Side-chain replacements in a minibinder against GTP cyclohydrolase 1

The target is GTP cyclohydrolase 1, the enzyme that begins pterin synthesis from GTP. The site is a mostly helical surface, flanked by loops and a little strand, that mixes nonpolar and charged side chains. All structures and outcomes here come from computer prediction, not from experiment.

Target sequence: MLQCLGEDPTREGLAKTPERYARAILFFTKGYTENPKDVVGNAIFTVDSRELVLVKDIEISSLCEHHLMPFVGKIHIGYIPDGRVLGLSKLARLAEIFARRLQLQERLTQQIANAIQQILEPQGVGVIMEASHMCMVTRGTQKYAAMTTTCCMTGVLQRDGRARDNFYFLLNRR

Starting binder, 66 residues: GFEEYYEIARKEVPENLRESYREMYEMFEEVRKRVKGHENGEEIDKNLTSAFAELSEMMIAAKDNQ

The binder meets the site with its second and third helices and the loop between them. Replacements are always in the binder, and each round starts from, and is compared with, the best design so far.

Round 1, E to K at position 23, seems to help predicted binding greatly. In the second helix, the glutamate forms a salt bridge with target R23 but lies close to the like charge of target E19. Lysine gives up the bridge and rests against E19, as binder M27 now does too. Relief of charge repulsion probably explains the gain, and K23 is carried forward.

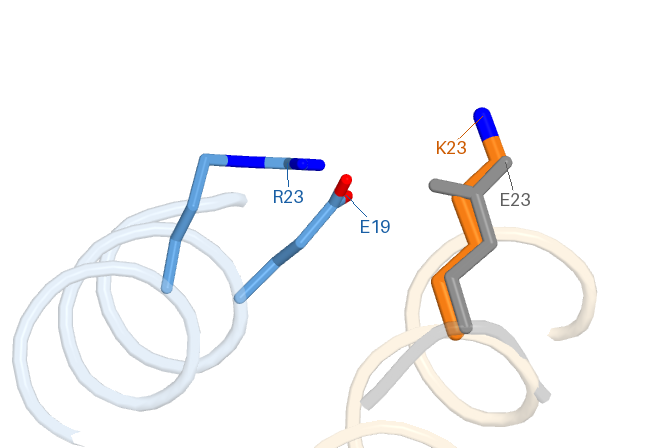
E to K at position 23, with the old side chain in gray, the new one in orange, and target E19 and R23 in blue. Only one of the repeated predictions is pictured each time, with dashes for its possible hydrogen bonds; the discussion ignores those that don't recur across predictions.

In round 2, with M to S at position 24 and V to A at position 35, predicted affinity falls sharply. Both lie in the second helix. Methionine lies against target P18 and A22, which serine hardly reaches, whereas alanine keeps the valine's contact with target Y32. Lost nonpolar packing at position 24 is the likelier cause, though neither replacement is tested alone.

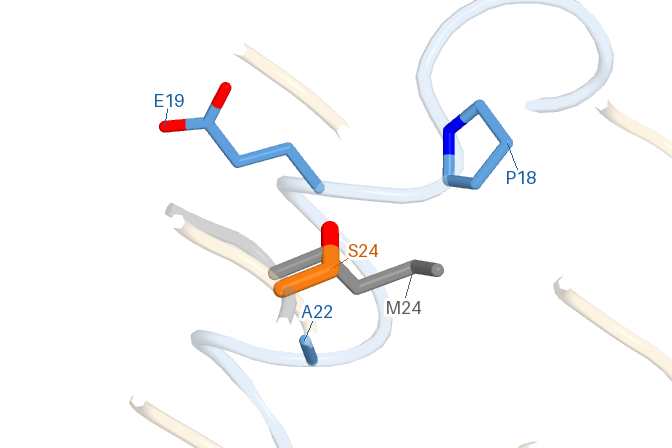
M to S at position 24, with target P18, E19 and A22.

When the binder undergoes H to K at position 38 in round 3, the complex is expected to form less readily. Both side chains reach target Y32 from the loop, so the contacts do not explain the loss. A flat ring may suit the tyrosine better than a flexible, charged chain.

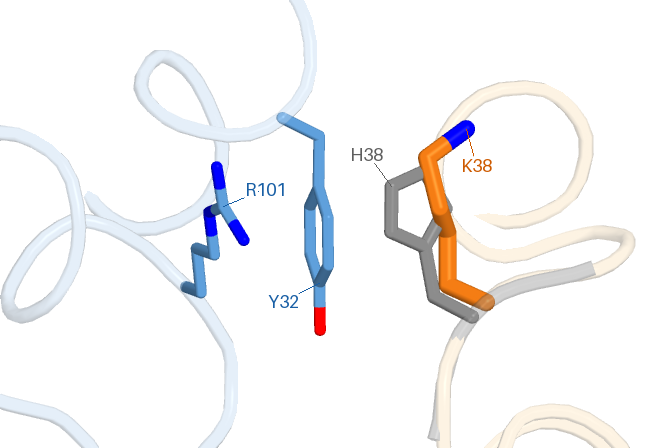
H to K at position 38, with target Y32 and R101.

Carrying E to D at position 54 in round 4, the modelled complex appears about as stable as that of the best design so far. This third-helix glutamate only grazes target M1 and L2, and the shorter aspartate has no lasting contact, so little seems to be at stake. The replacement is not kept.

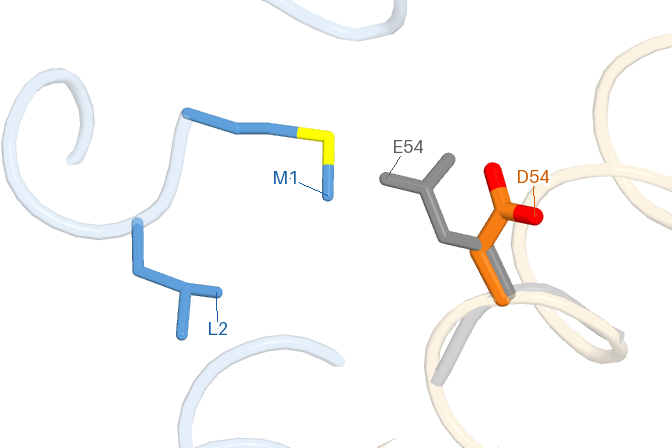
E to D at position 54, with target M1 and L2.

With H to K at position 38 and N to H at position 40, the round 5 binder is predicted to bind much as before. K38 still meets target Y32. In the same loop, H40 keeps the asparagine's hydrogen bond to target E65, presses against that residue and adds a hydrogen bond to target R107. This apparently offsets the cost of K38 seen in round 3, but the pair is not retained.

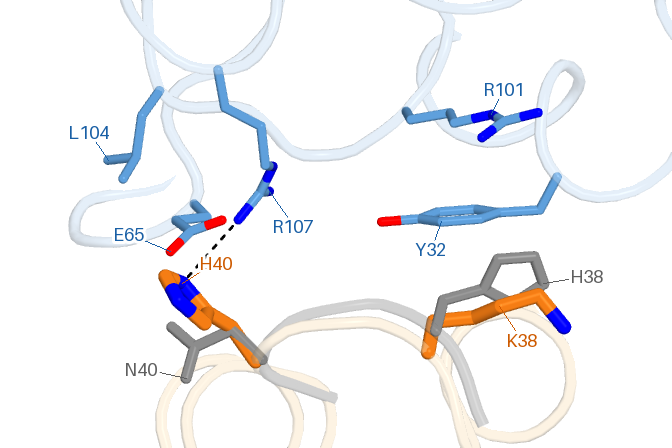
N to H at position 40 and H to K at position 38, with target Y32, E65 and R107.

Round 6 combines V to S at position 31 with H to I at position 38, for a large loss in computed affinity. From the second helix, valine covers target I25, L26 and T29, whereas serine reaches only T29, to which it hydrogen-bonds. I38 stays against target Y32. Binder L48 gains contact with target I25, and binder I44 loses target L102. A polar bond may be a poor exchange for nonpolar packing, although either replacement could be responsible.

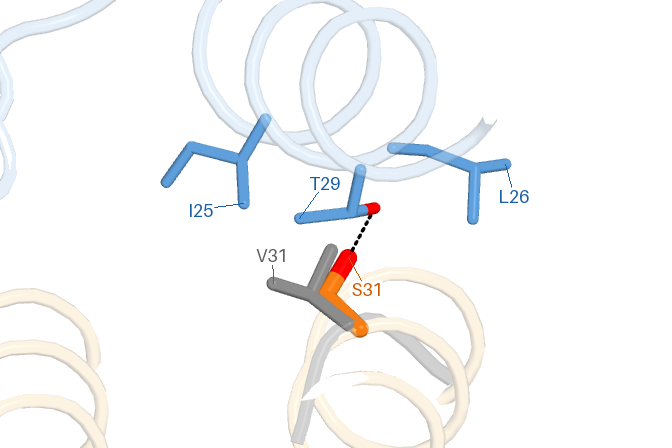
V to S at position 31, with target I25, L26 and T29.

Round 7, M to G at position 24 and R to L at position 34, seems to hurt predicted binding badly. Beforehand, M24 covers target P18 and A22, while R34, further along the second helix, lies across target L26, T29, Y32 and T33 and hydrogen-bonds to T29 and the L26 backbone. The variant cannot be placed reliably, so its contacts are unknown. Glycine offers no side chain for packing and leucine cannot make those bonds, so both may contribute.

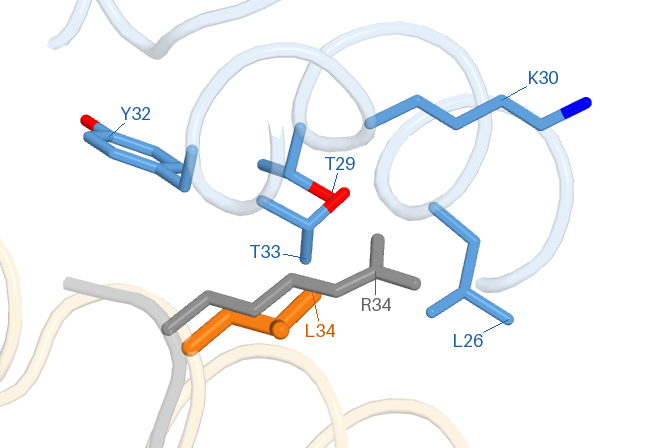
R to L at position 34, with target L26, T29, Y32 and T33.

In round 8, given N to H at position 40 and A to L at position 51, affinity is expected to increase. H40 again hydrogen-bonds to target E65 and R107. In the third helix, alanine scarcely reaches target L68, while leucine fits against both L68 and Y21 of the target, plausibly filling a nonpolar gap. Binder F28 loses contact with target I25. The gain cannot be assigned to either replacement alone, and both are carried forward.

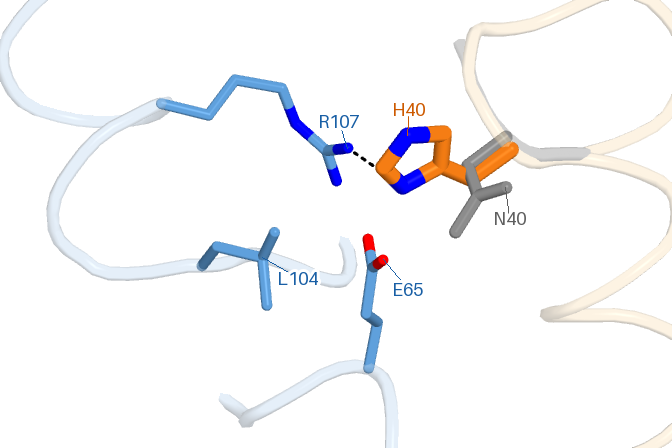
N to H at position 40, with target E65, L104 and R107.

After H to S at position 38 in round 9, the complex is predicted to form less readily. Serine only brushes target Y32, and binder H40 trades its hydrogen bond and packing with target E65 for packing against target R107. The H38 ring may therefore help position the loop as well as cover the tyrosine.

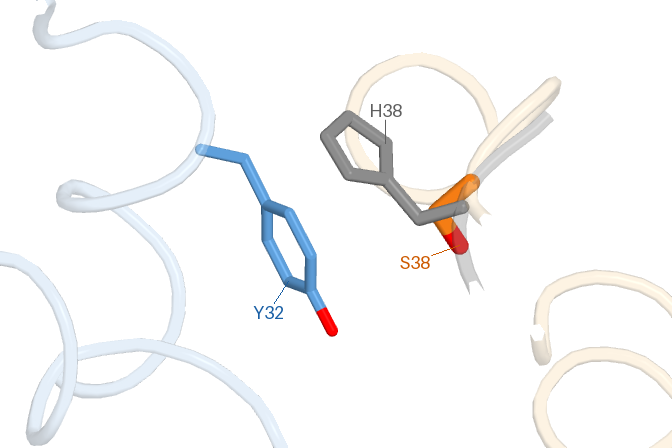
H to S at position 38, with target Y32.

Carrying E to L at position 30 and V to L at position 31 in round 10, the modelled complex appears far less stable than that of the best design so far. E30 originally leans on target L26, and V31 on target I25, L26 and T29. No dependable arrangement emerges for the variant. Leucine might crowd the space that valine fits, but the cause remains unresolved.

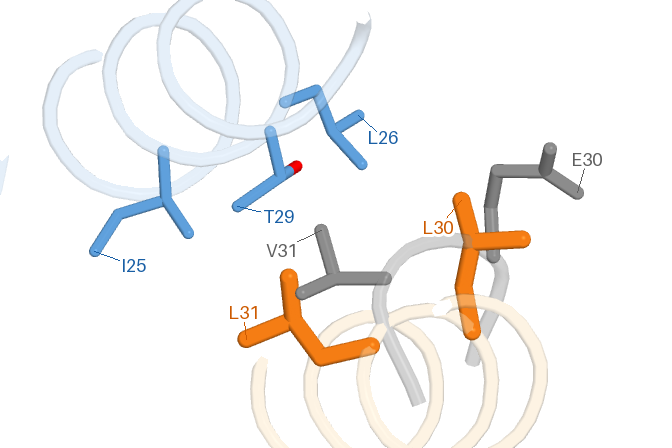
V to L at position 31 and E to L at position 30, with target I25, L26 and T29.

With L to G at position 17, the round 11 binder is predicted to bind much less avidly. Leucine in the second helix rests on target A15, whereas glycine makes no sustained contact. Packing also disappears between binder H40 and target E65, and between binder N47 and target H66. Glycine may both remove an anchor and loosen the helix.

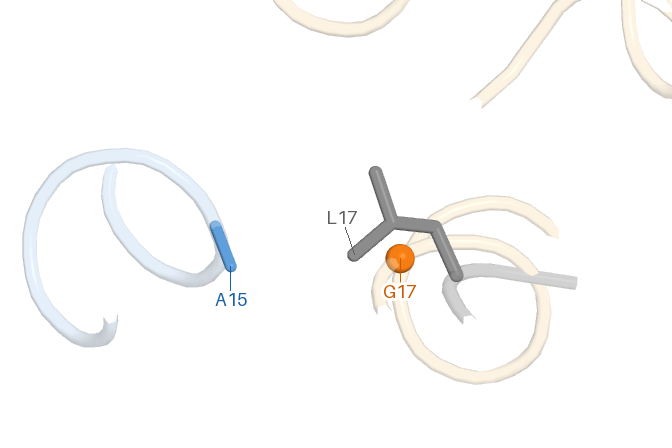
L to G at position 17, with target A15.

Round 12 tests R to L at position 34 alone and gives a large loss in computed affinity. As in round 7, the binder has no trustworthy placement, and here this one replacement suffices. Arginine probably matters because it combines a long surface for packing with a tip that can hydrogen-bond to target T29 and the target L26 backbone.

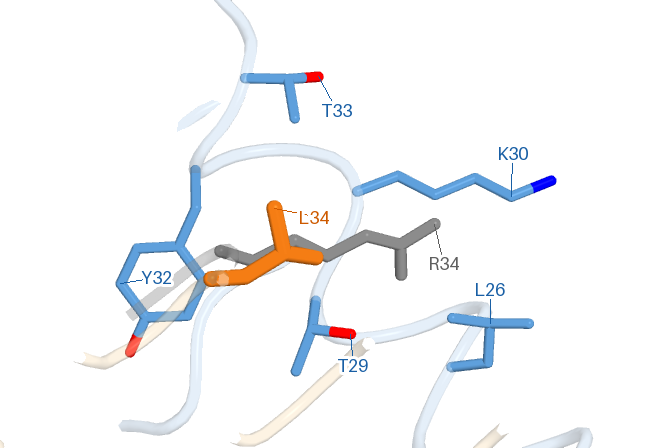
R to L at position 34, with target L26, T29, Y32 and T33.

Round 13, L to Y at position 17 and H to L at position 40, seems to weaken predicted binding greatly. Tyrosine preserves the contact with target A15, but L40 loses the hydrogen bonds to target E65 and R107 and only skims them. Binder L48 also leaves target L68. Leucine looks ill suited to that charged pair, though the bulkier tyrosine may share the blame.

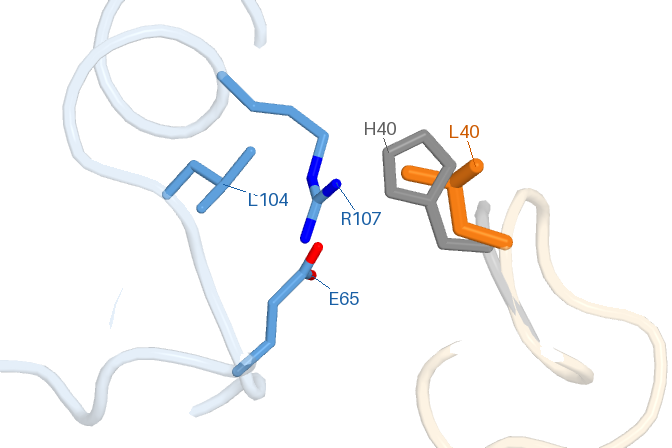
H to L at position 40, with target E65, L104 and R107.

In round 14, with L to N at position 55, affinity is expected to drop steeply. This third-helix leucine sits against target P18 and Y21, while asparagine merely grazes target M1. Binder M24 loses target A22, and binder H40 exchanges its contacts with target E65 for packing on target R107. Losing a nonpolar anchor appears to disturb even distant parts of the interface.

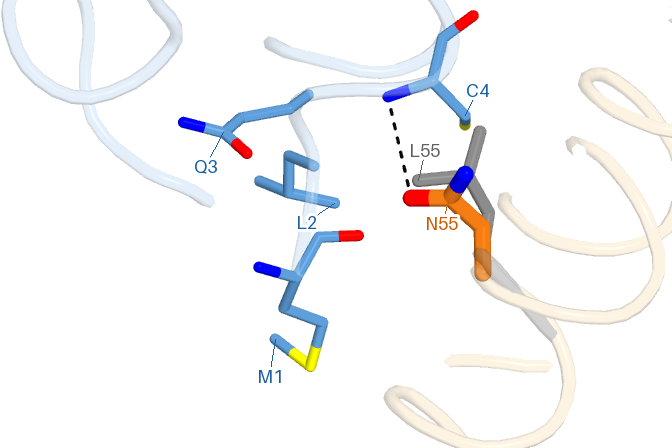
L to N at position 55, with the old binder laid onto the new pose and target M1, L2, Q3 and C4 drawn.

When the binder undergoes H to F at position 40 and L to N at position 55 in round 15, the complex is predicted to form far less readily. Phenylalanine contacts target R107 without the histidine's hydrogen bonds, and N55 leaves target P18 and Y21, just brushing target L2. The binder shifts: among other changes, its K23 gains a salt bridge to target E19, while its M24 loses target P18 and A22. Since N55 alone is very damaging, the share due to F40 is unclear.

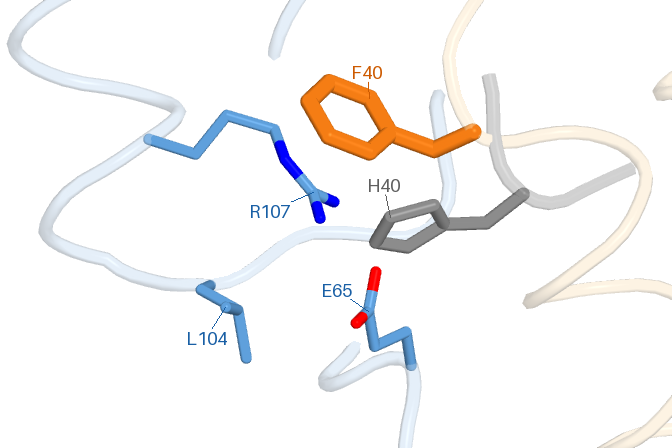
H to F at position 40, with target E65, L104 and R107.

Carrying S to K at position 20 and M to L at position 24 in round 16, the modelled complex appears much less stable than that of the best design so far. The second-helix serine hydrogen-bonds to target E19, but lysine finds no steady partner despite its complementary charge. L24 keeps target P18 and loses A22. Binder K23 and L48 also lose their packing on target E19 and L102, respectively. Either replacement could account for the decline.

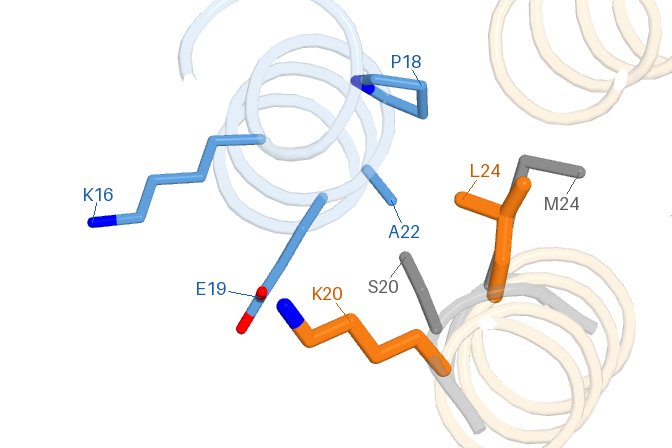
M to L at position 24 and S to K at position 20, with target K16, P18, E19 and A22.

The best design overall comes from round 8 and carries E to K at position 23, N to H at position 40 and A to L at position 51. It is predicted to bind far better than the starting binder, and its interface is modelled with confidence.

Final sequence: GFEEYYEIARKEVPENLRESYRKMYEMFEEVRKRVKGHEHGEEIDKNLTSLFAELSEMMIAAKDNQ

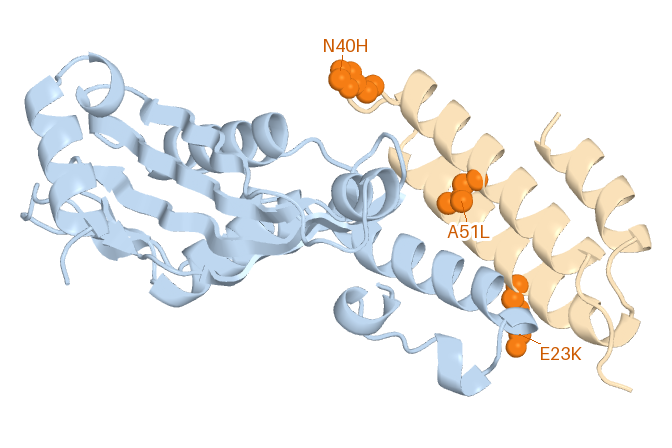
The whole final complex, with the target in pale blue, the binder in pale orange and side chains that differ from the start as orange spheres.

The predictions favor a binder with well-fitted nonpolar side chains along the target's helical surface. Single replacements support leucine at position 17, against target A15, and at position 55, against target P18 and Y21. Paired replacements suggest methionine at position 24 over target P18 and A22, valine at position 31 among target I25, L26 and T29, and leucine at position 51 against target Y21 and L68.

Among polar positions, the predictions favor lysine at position 23, and possibly serine at position 20, beside target E19. They also favor arginine at position 34 for target T29 and the L26 backbone, histidine at position 38 against target Y32, and probably histidine at position 40 to link target E65 and R107. They argue against placing an acid at position 23, shrinking the nonpolar anchors or making them polar, and exchanging hydrogen-bonding side chains for purely hydrophobic ones.